The surface this nanobody covers is a group of strands and loops on a YceI-like lipid/polyisoprenoid-binding domain from Streptomyces. It combines aromatic and aliphatic side chains with a few charged ones and stretches of accessible backbone. All structures and binding effects described here are computed, and none has been measured.

Target sequence: MTVDGTWAITYQGPTGDKQADLVLSTDGTTMTGTFDGTPIDDGEIHGTEFSYTAKLTSPAKIKVKTTGTVDGDTMSGKVKAAFMTFKFSGKRKAE

Starting nanobody: QVQLVESGGGLVQAGGSLRLSCAVSGRTSSIEFMGWFRQAPGKEREFVAGINWSGTRTYVADSAKGRFTISRDNAKNSVYLQMDSLKPEDTALYYCAAAVRAYLFAIGLPEGYDYWGQGTQVTVSS

Backbone model:
């Protein structure tokens, strides 16, 4: 039900699957947290749909825009970075 | 240690096709990812397409999806960019680039690449 908690995000990288932790907290429609340790910006959630941005700094500075949908203990969505869009999936981590 | 030489650029009419080649030599065992970038006058260098060294995963910029295809020939240590349905907006200097270490969100940025070719000009006339 709630998106609050830690999620294991998986995306297919050029050398194999890559995982990152997405930590989320919500207050109404406002969503805060971290993506792979980087604070997210402009986090919003409306029903099961969410979005945020993040400014990654390693190995290069890039702004990513993420949109996604939560379904119970899973999530899925897209990350737009530079000139490309990458799909991801996620599973809620046990606490 | 790694040398990249592009070829195959030229002048083509809109709607036409070109195939760019990037010959890769040197310590190719250190390469994880290859990319094509382009730069039009007055614009920043932008990602066009990329392929991992094994050839099993490709990435194409949103502006080029459905028109450009990247491929690799392991026997010839070459990377190819097939450009179809060319538009005047595709006019640019096209660069081949190689990355020793590939990071997913950085493959679209010039800063993610360690070696660069000299570029080959593509000009698309109306």
């Amino acid at each position: 039900m709630t998106v609050d908690g830690t999620w294991a995000i998986t995306y297919q990288g050029p050398t194999g699957d890559k995982q990152a932790d997405l930590v989320l907290s919500t207050d109404g429609t406002t969503m805060t947290g971290t993506f792979d340790g980087t604070p997210i910006d402009d986090g919003e959630i409306h029903g099961t749909e969410f979005s945020y941005t993040a400014k990654l700094t390693s190995p290069a500075k890039i702004k990513v825009k993420t949109t996604g949908t939560v379904d119970g203990d899973t999530m899925s969505g897209k990350v737009k970075a530079a000139f490309m869009t990458f799909k991801f999936s996620g599973k809620r981590k046990a606490e | 240690q790694v040398q990249l030489v592009e070829s195959g650029g030229g002048l083509v009419q809109a709607g036409g096709s070109l195939r760019l080649s990037c010959a890769v030599s040197g310590r190719t065992s250190s390469i994880e990812f290859m990319g094509w970038f382009r730069q039009a006058p007055g614009k920043e260098r932008e990602f066009v397409a990329g392929i991992n060294w094994s050839g099993t995963r490709t990435y194409v910029a949103d502006s080029a999806k459905g028109r450009f295809t990247i491929s690799r020939d392991n026997a010839k240590n070459s990377v190819y960019l097939q450009m179809d349905s060319l538009k005047p907006e595709d006019t640019a200097l096209y660069y081949c680039a190689a990355a020793v270490r590939a990071y997913l969100f950085a493959i679209g940025l010039p800063e993610g690449y360690d070696y660069w070719g000299q570029g080959t000009q593509v000009t698309v006339s109306s």

Both chains are numbered sequentially, so nanobody positions do not follow an antibody numbering scheme. In the starting model, the binder's CDR3 lays L104, F105, I107 and L109 against a mostly hydrophobic patch that includes target Y11, L56, I62, V79 and F86. From CDR2, N52 and Y59 hydrogen-bond to the backbone of target P14 and Q12, while framework residues E46, F47 and D62 meet the target around F83, M84 and T85. Each trial alters the best design so far and is compared with it.

The first trial, G108N in CDR3, brings a large predicted loss. The glycine only grazes target A82, F83 and M84, and with asparagine the complex can no longer be modelled with confidence. There may be no room for a side chain, or the loop may need a backbone shape that glycine adopts most easily.

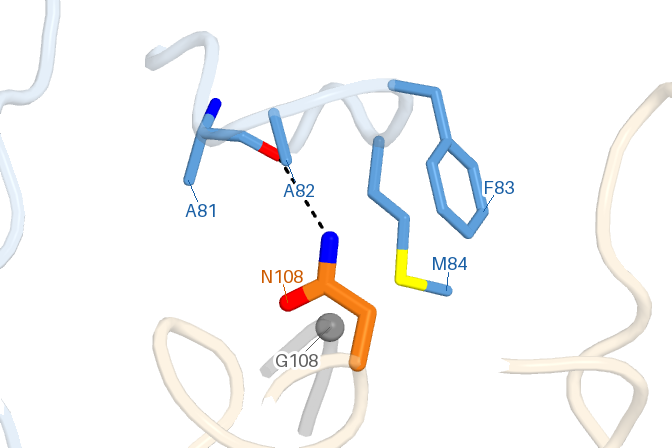
G108N beside target A81, A82, F83 and M84, with the old side chain gray, the new one orange and target residues blue. The close-ups each come from a single predicted structure, whose polar contacts are dashed; a bond that most other predictions lack is treated as absent in the text.

With Y103I, predicted binding is essentially unchanged. Tyrosine and isoleucine both rest against target P59, which suggests that this CDR3 contact needs neither a ring nor a hydroxyl. The tyrosine stays.

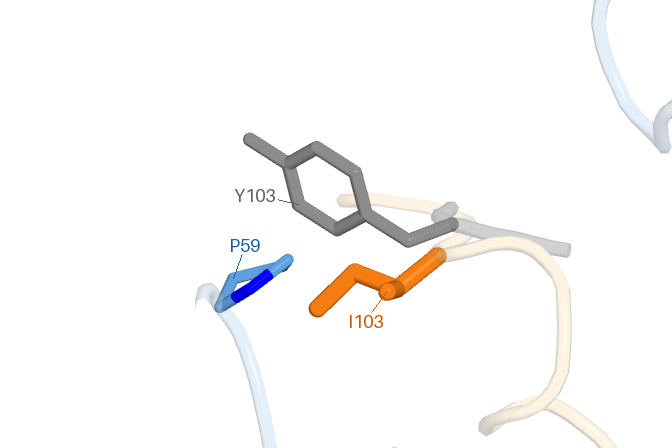
Y103I next to target P59.

E111P, also in CDR3, causes a large predicted loss. The glutamate has no lasting contact with the target, yet the variant yields no reliable binding arrangement. Proline restricts the backbone and removes an amide hydrogen, so it may disturb the loop that presents the contacting residues.

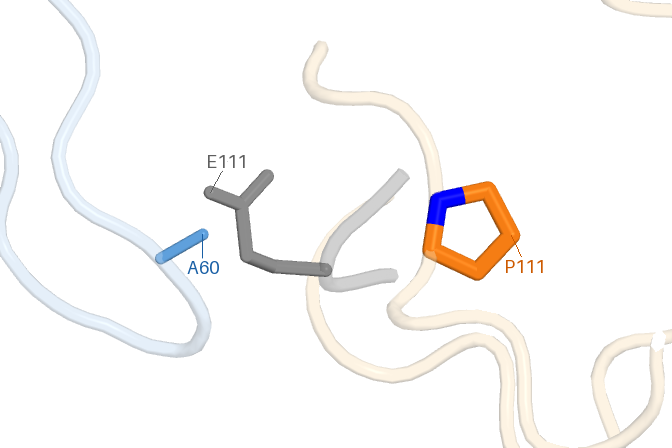
E111P near target A60, with the variant laid onto the earlier design's pose.

A106Y produces a predicted gain. The alanine in CDR3 makes no consistent contact, whereas tyrosine reaches target L56, S58, P59, A60 and I62 and hydrogen-bonds to the backbone of S58 and A60. It seems well suited to this loop, offering a broad ring for the nonpolar surface and a hydroxyl for polar backbone groups. The substitution is carried forward.

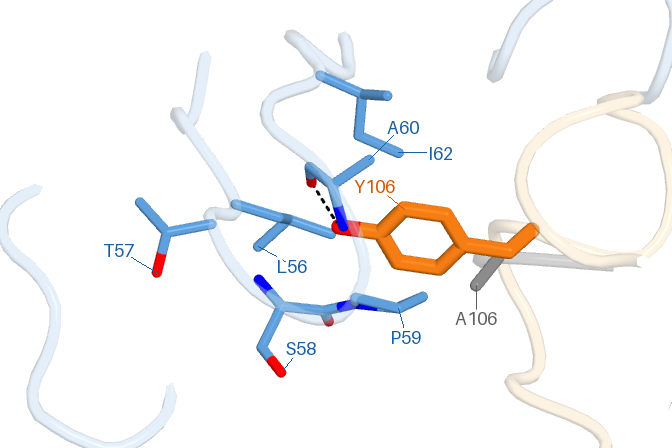
A106Y with target L56, T57, S58, P59, A60 and I62.

The pair F105W/L109D results in a predicted loss. Tryptophan touches the same target residues as phenylalanine: Y11, F35, L56, V79 and F86. At binder position 109, leucine's contact with target I62 and A82 gives way to an aspartate that only brushes them and K61. Placing a charge beside nonpolar surface is a plausible cost, but the larger ring could also contribute.

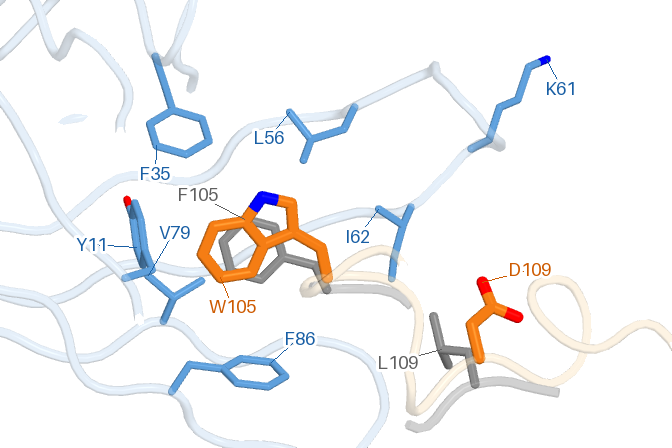
F105W/L109D among target Y11, F35, L56, K61, I62, V79 and F86.

For M34I/P110S, the result is a predicted gain. Neither the CDR1 position nor the CDR3 position holds a contact with the target before or after, so the contacts do not explain it. Internal packing or loop shape may have changed, and neither substitution can be credited alone. Both join the best design so far.

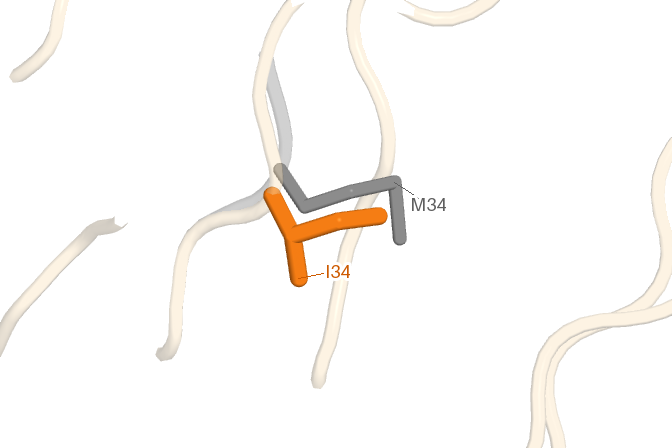
M34I, with no target residue close enough to be drawn.

L104F leads to a predicted loss. The leucine sits against target Y11, P14 and F86; phenylalanine keeps Y11 and F86 but exchanges P14 for Q12 and G13. A flat ring may fit this space less well than a compact, branched side chain, even though both are hydrophobic.

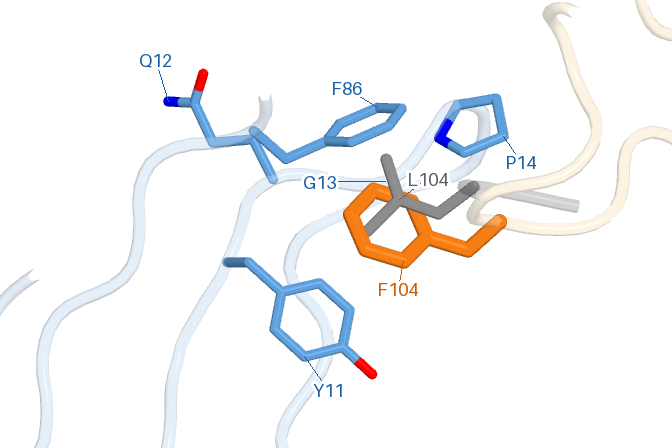
L104F with target Y11, Q12, G13, P14 and F86.

A predicted loss follows N52G in CDR2. Asparagine hydrogen-bonds to the backbone of target P14, while glycine leaves only a faint contact there. The missing bond is a likely cause, although glycine could also loosen the loop.

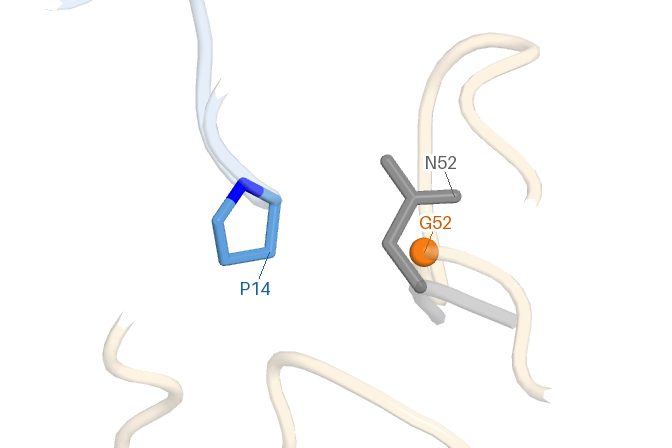
N52G beside target P14.

F105N gives a large predicted loss. Phenylalanine nestles among target Y11, F35, L56, V79 and F86, and with asparagine no dependable model of the complex emerges. A small polar amide would fill this hydrophobic site poorly and be costly to remove from water.

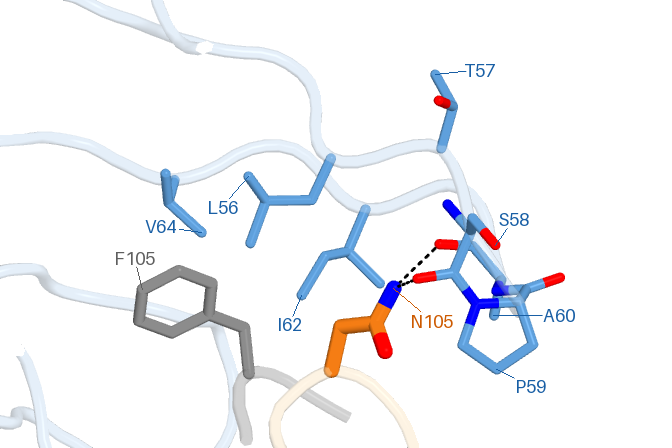
F105N, shown with target L56, T57, S58, P59, A60, I62 and V64.

For L104W, the predicted loss is large. Tryptophan retains leucine's contacts with target Y11, P14 and F86, adds G13 and hydrogen-bonds to the backbone of Q12. Binder R57 also picks up P14. These added contacts do not account for a loss, but together with L104F the result suggests that bulky rings strain the fit.

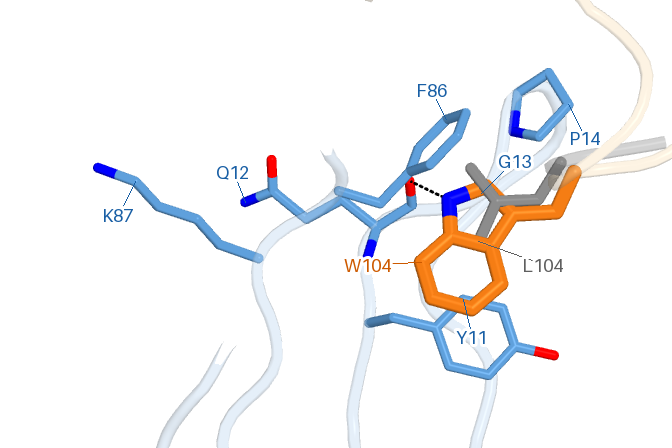
L104W with target Y11, Q12, G13, P14, F86 and K87.

G112Q yields a predicted gain. Where glycine has no regular contact, glutamine lightly touches target P59 and A60. That is little to explain the result, and an effect on the shape or flexibility of CDR3 may matter too. The glutamine is kept.

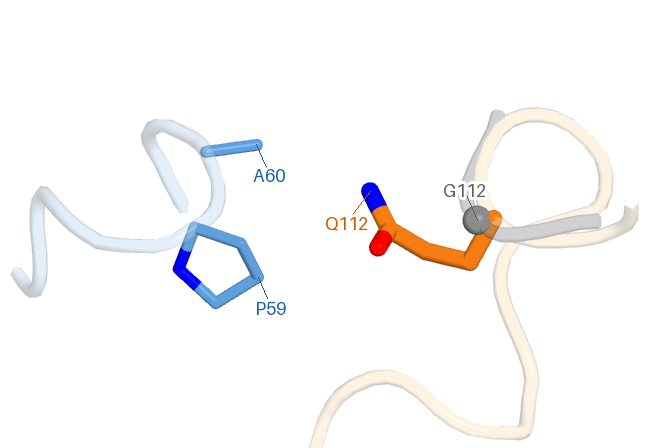
G112Q near target P59 and A60.

Combining F105L/L109T brings a predicted loss. Binder position 105 goes from contacting target Y11, L56, V79 and F86 to F86 alone, and threonine at 109 only skims I62, where leucine sat firmly, and A82. Nearby, binder L104 trades target K18 for G13, and N52 leans against P14. Thinner hydrophobic coverage is a reasonable explanation, though the blame cannot be divided between the substitutions.

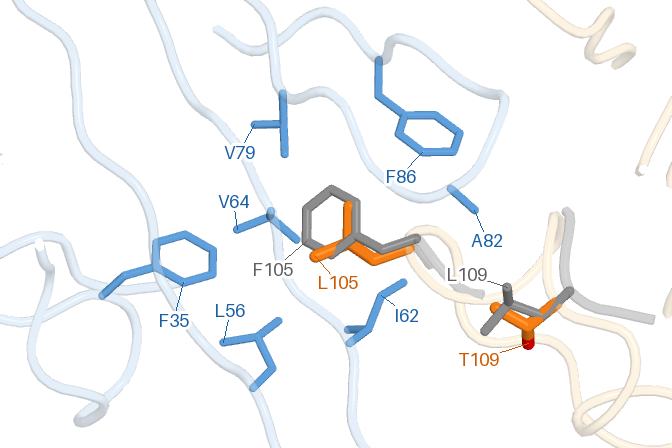
F105L/L109T among target F35, L56, I62, V64, V79, A82 and F86.

In CDR2, N52K/R57Y comes out as a predicted loss. Lysine lies against target P14 and T15 but lacks asparagine's backbone hydrogen bond. Arginine, in the best design so far, contacts target Q12 and G16, hydrogen-bonds to the backbone of G13 and forms a salt bridge with D17; tyrosine keeps none of this. Binder D62 also loses its bond to the backbone of target T85. New contacts from binder F105 to target V64 and A81, and from I107 to M84, apparently fail to offset the missing polar interactions.

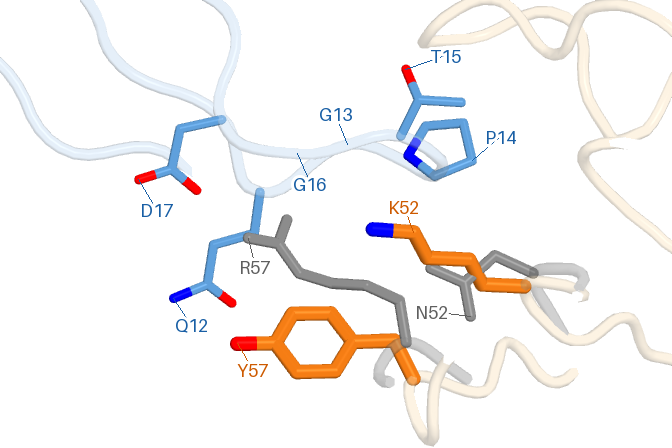
N52K/R57Y along target Q12, G13, P14, T15, G16 and D17.

Y103K leaves predicted binding about where it was. Lysine still meets target P59, presumably through its hydrocarbon stem, while binder F105 gains target A81 and L104 loses K18. The position seems exposed enough to accept a charge, but the substitution is not adopted.

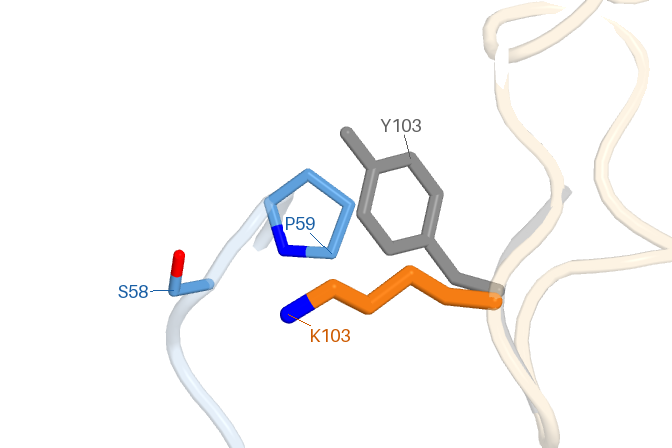
Y103K beside target S58 and P59.

L104I/F105L makes no appreciable predicted difference. Isoleucine keeps target P14 and F86 and exchanges Y11 and K18 for G13, while leucine at 105 keeps Y11, V79 and F86 and exchanges L56 for F35. Elsewhere, binder N52 and A61 settle against target P14 and F83 respectively, and D62 loses a salt bridge with target K80. Leucine can therefore serve at 105 in this setting. The earlier loss with F105L/L109T may stem from the threonine, or isoleucine may compensate here. The best design so far stands.

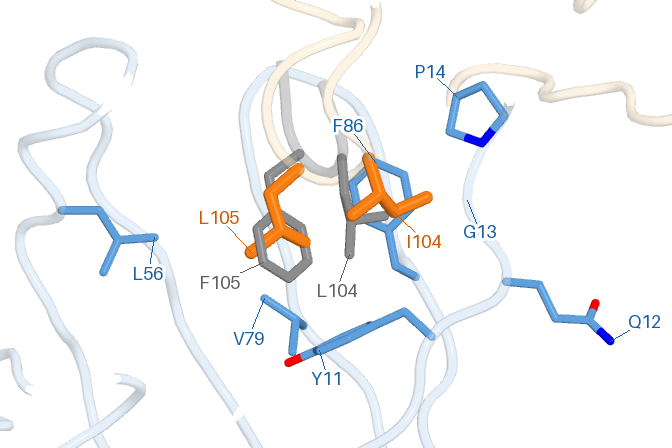
L104I/F105L with target Y11, Q12, G13, P14, L56, V79 and F86.

With Y103F, the prediction again holds level. Phenylalanine preserves the contact with target P59, further evidence that the hydroxyl contributes little, and tyrosine is retained.

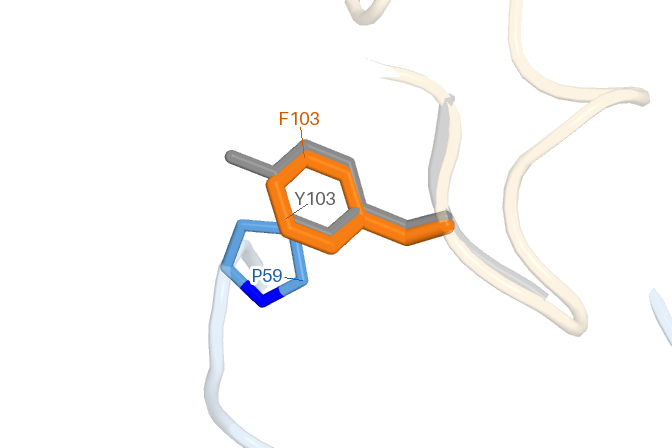
Y103F against target P59.

The best design overall carries M34I/A106Y/P110S/G112Q. It shows a large predicted gain over the start, and its interface is modelled with confidence.

Final nanobody: QVQLVESGGGLVQAGGSLRLSCAVSGRTSSIEFIGWFRQAPGKEREFVAGINWSGTRTYVADSAKGRFTISRDNAKNSVYLQMDSLKPEDTALYYCAAAVRAYLFYIGLSEQYDYWGQGTQVTVSS

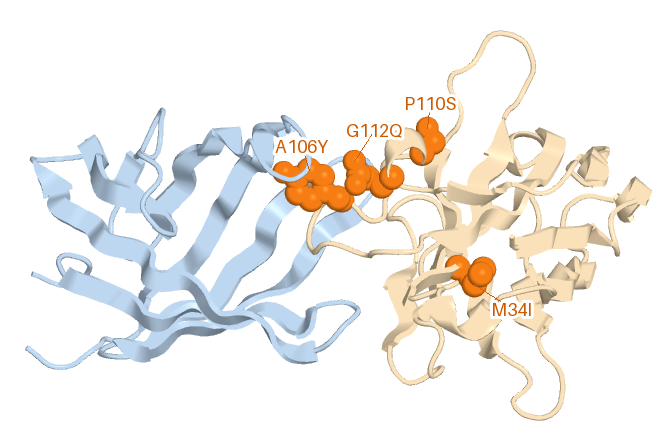
The whole final complex, with the target pale blue, the binder pale orange and side chains that differ from the start as orange spheres.

Against this target, the predictions favor a hydrophobic CDR3 flanked by polar anchors. Binder position 104 suits a branched aliphatic side chain near target P14 and F86. Position 105 needs a sizeable nonpolar one among Y11, V79 and F86, either phenylalanine or, alongside I104, leucine. Tyrosine at 106 engages the target loop from S58 to A60, and binder I107 and L109 extend the nonpolar cover over F86 and I62. Position 103 is permissive, while I34 with S110, and Q112, are favored despite little or no direct contact.

Around that core, the models favor keeping binder N52 and R57 for their bonds to the target backbone and D17. Binder Y59 bonds to the backbone of Q12 and G13, and D62 to K80, F83 and T85, although neither was varied. The substitutions to avoid are aromatic rings at 104, a small polar residue at 105, asparagine for G108 and proline at 111. Polar replacements for L109 also look unfavorable, though they were only tried in pairs.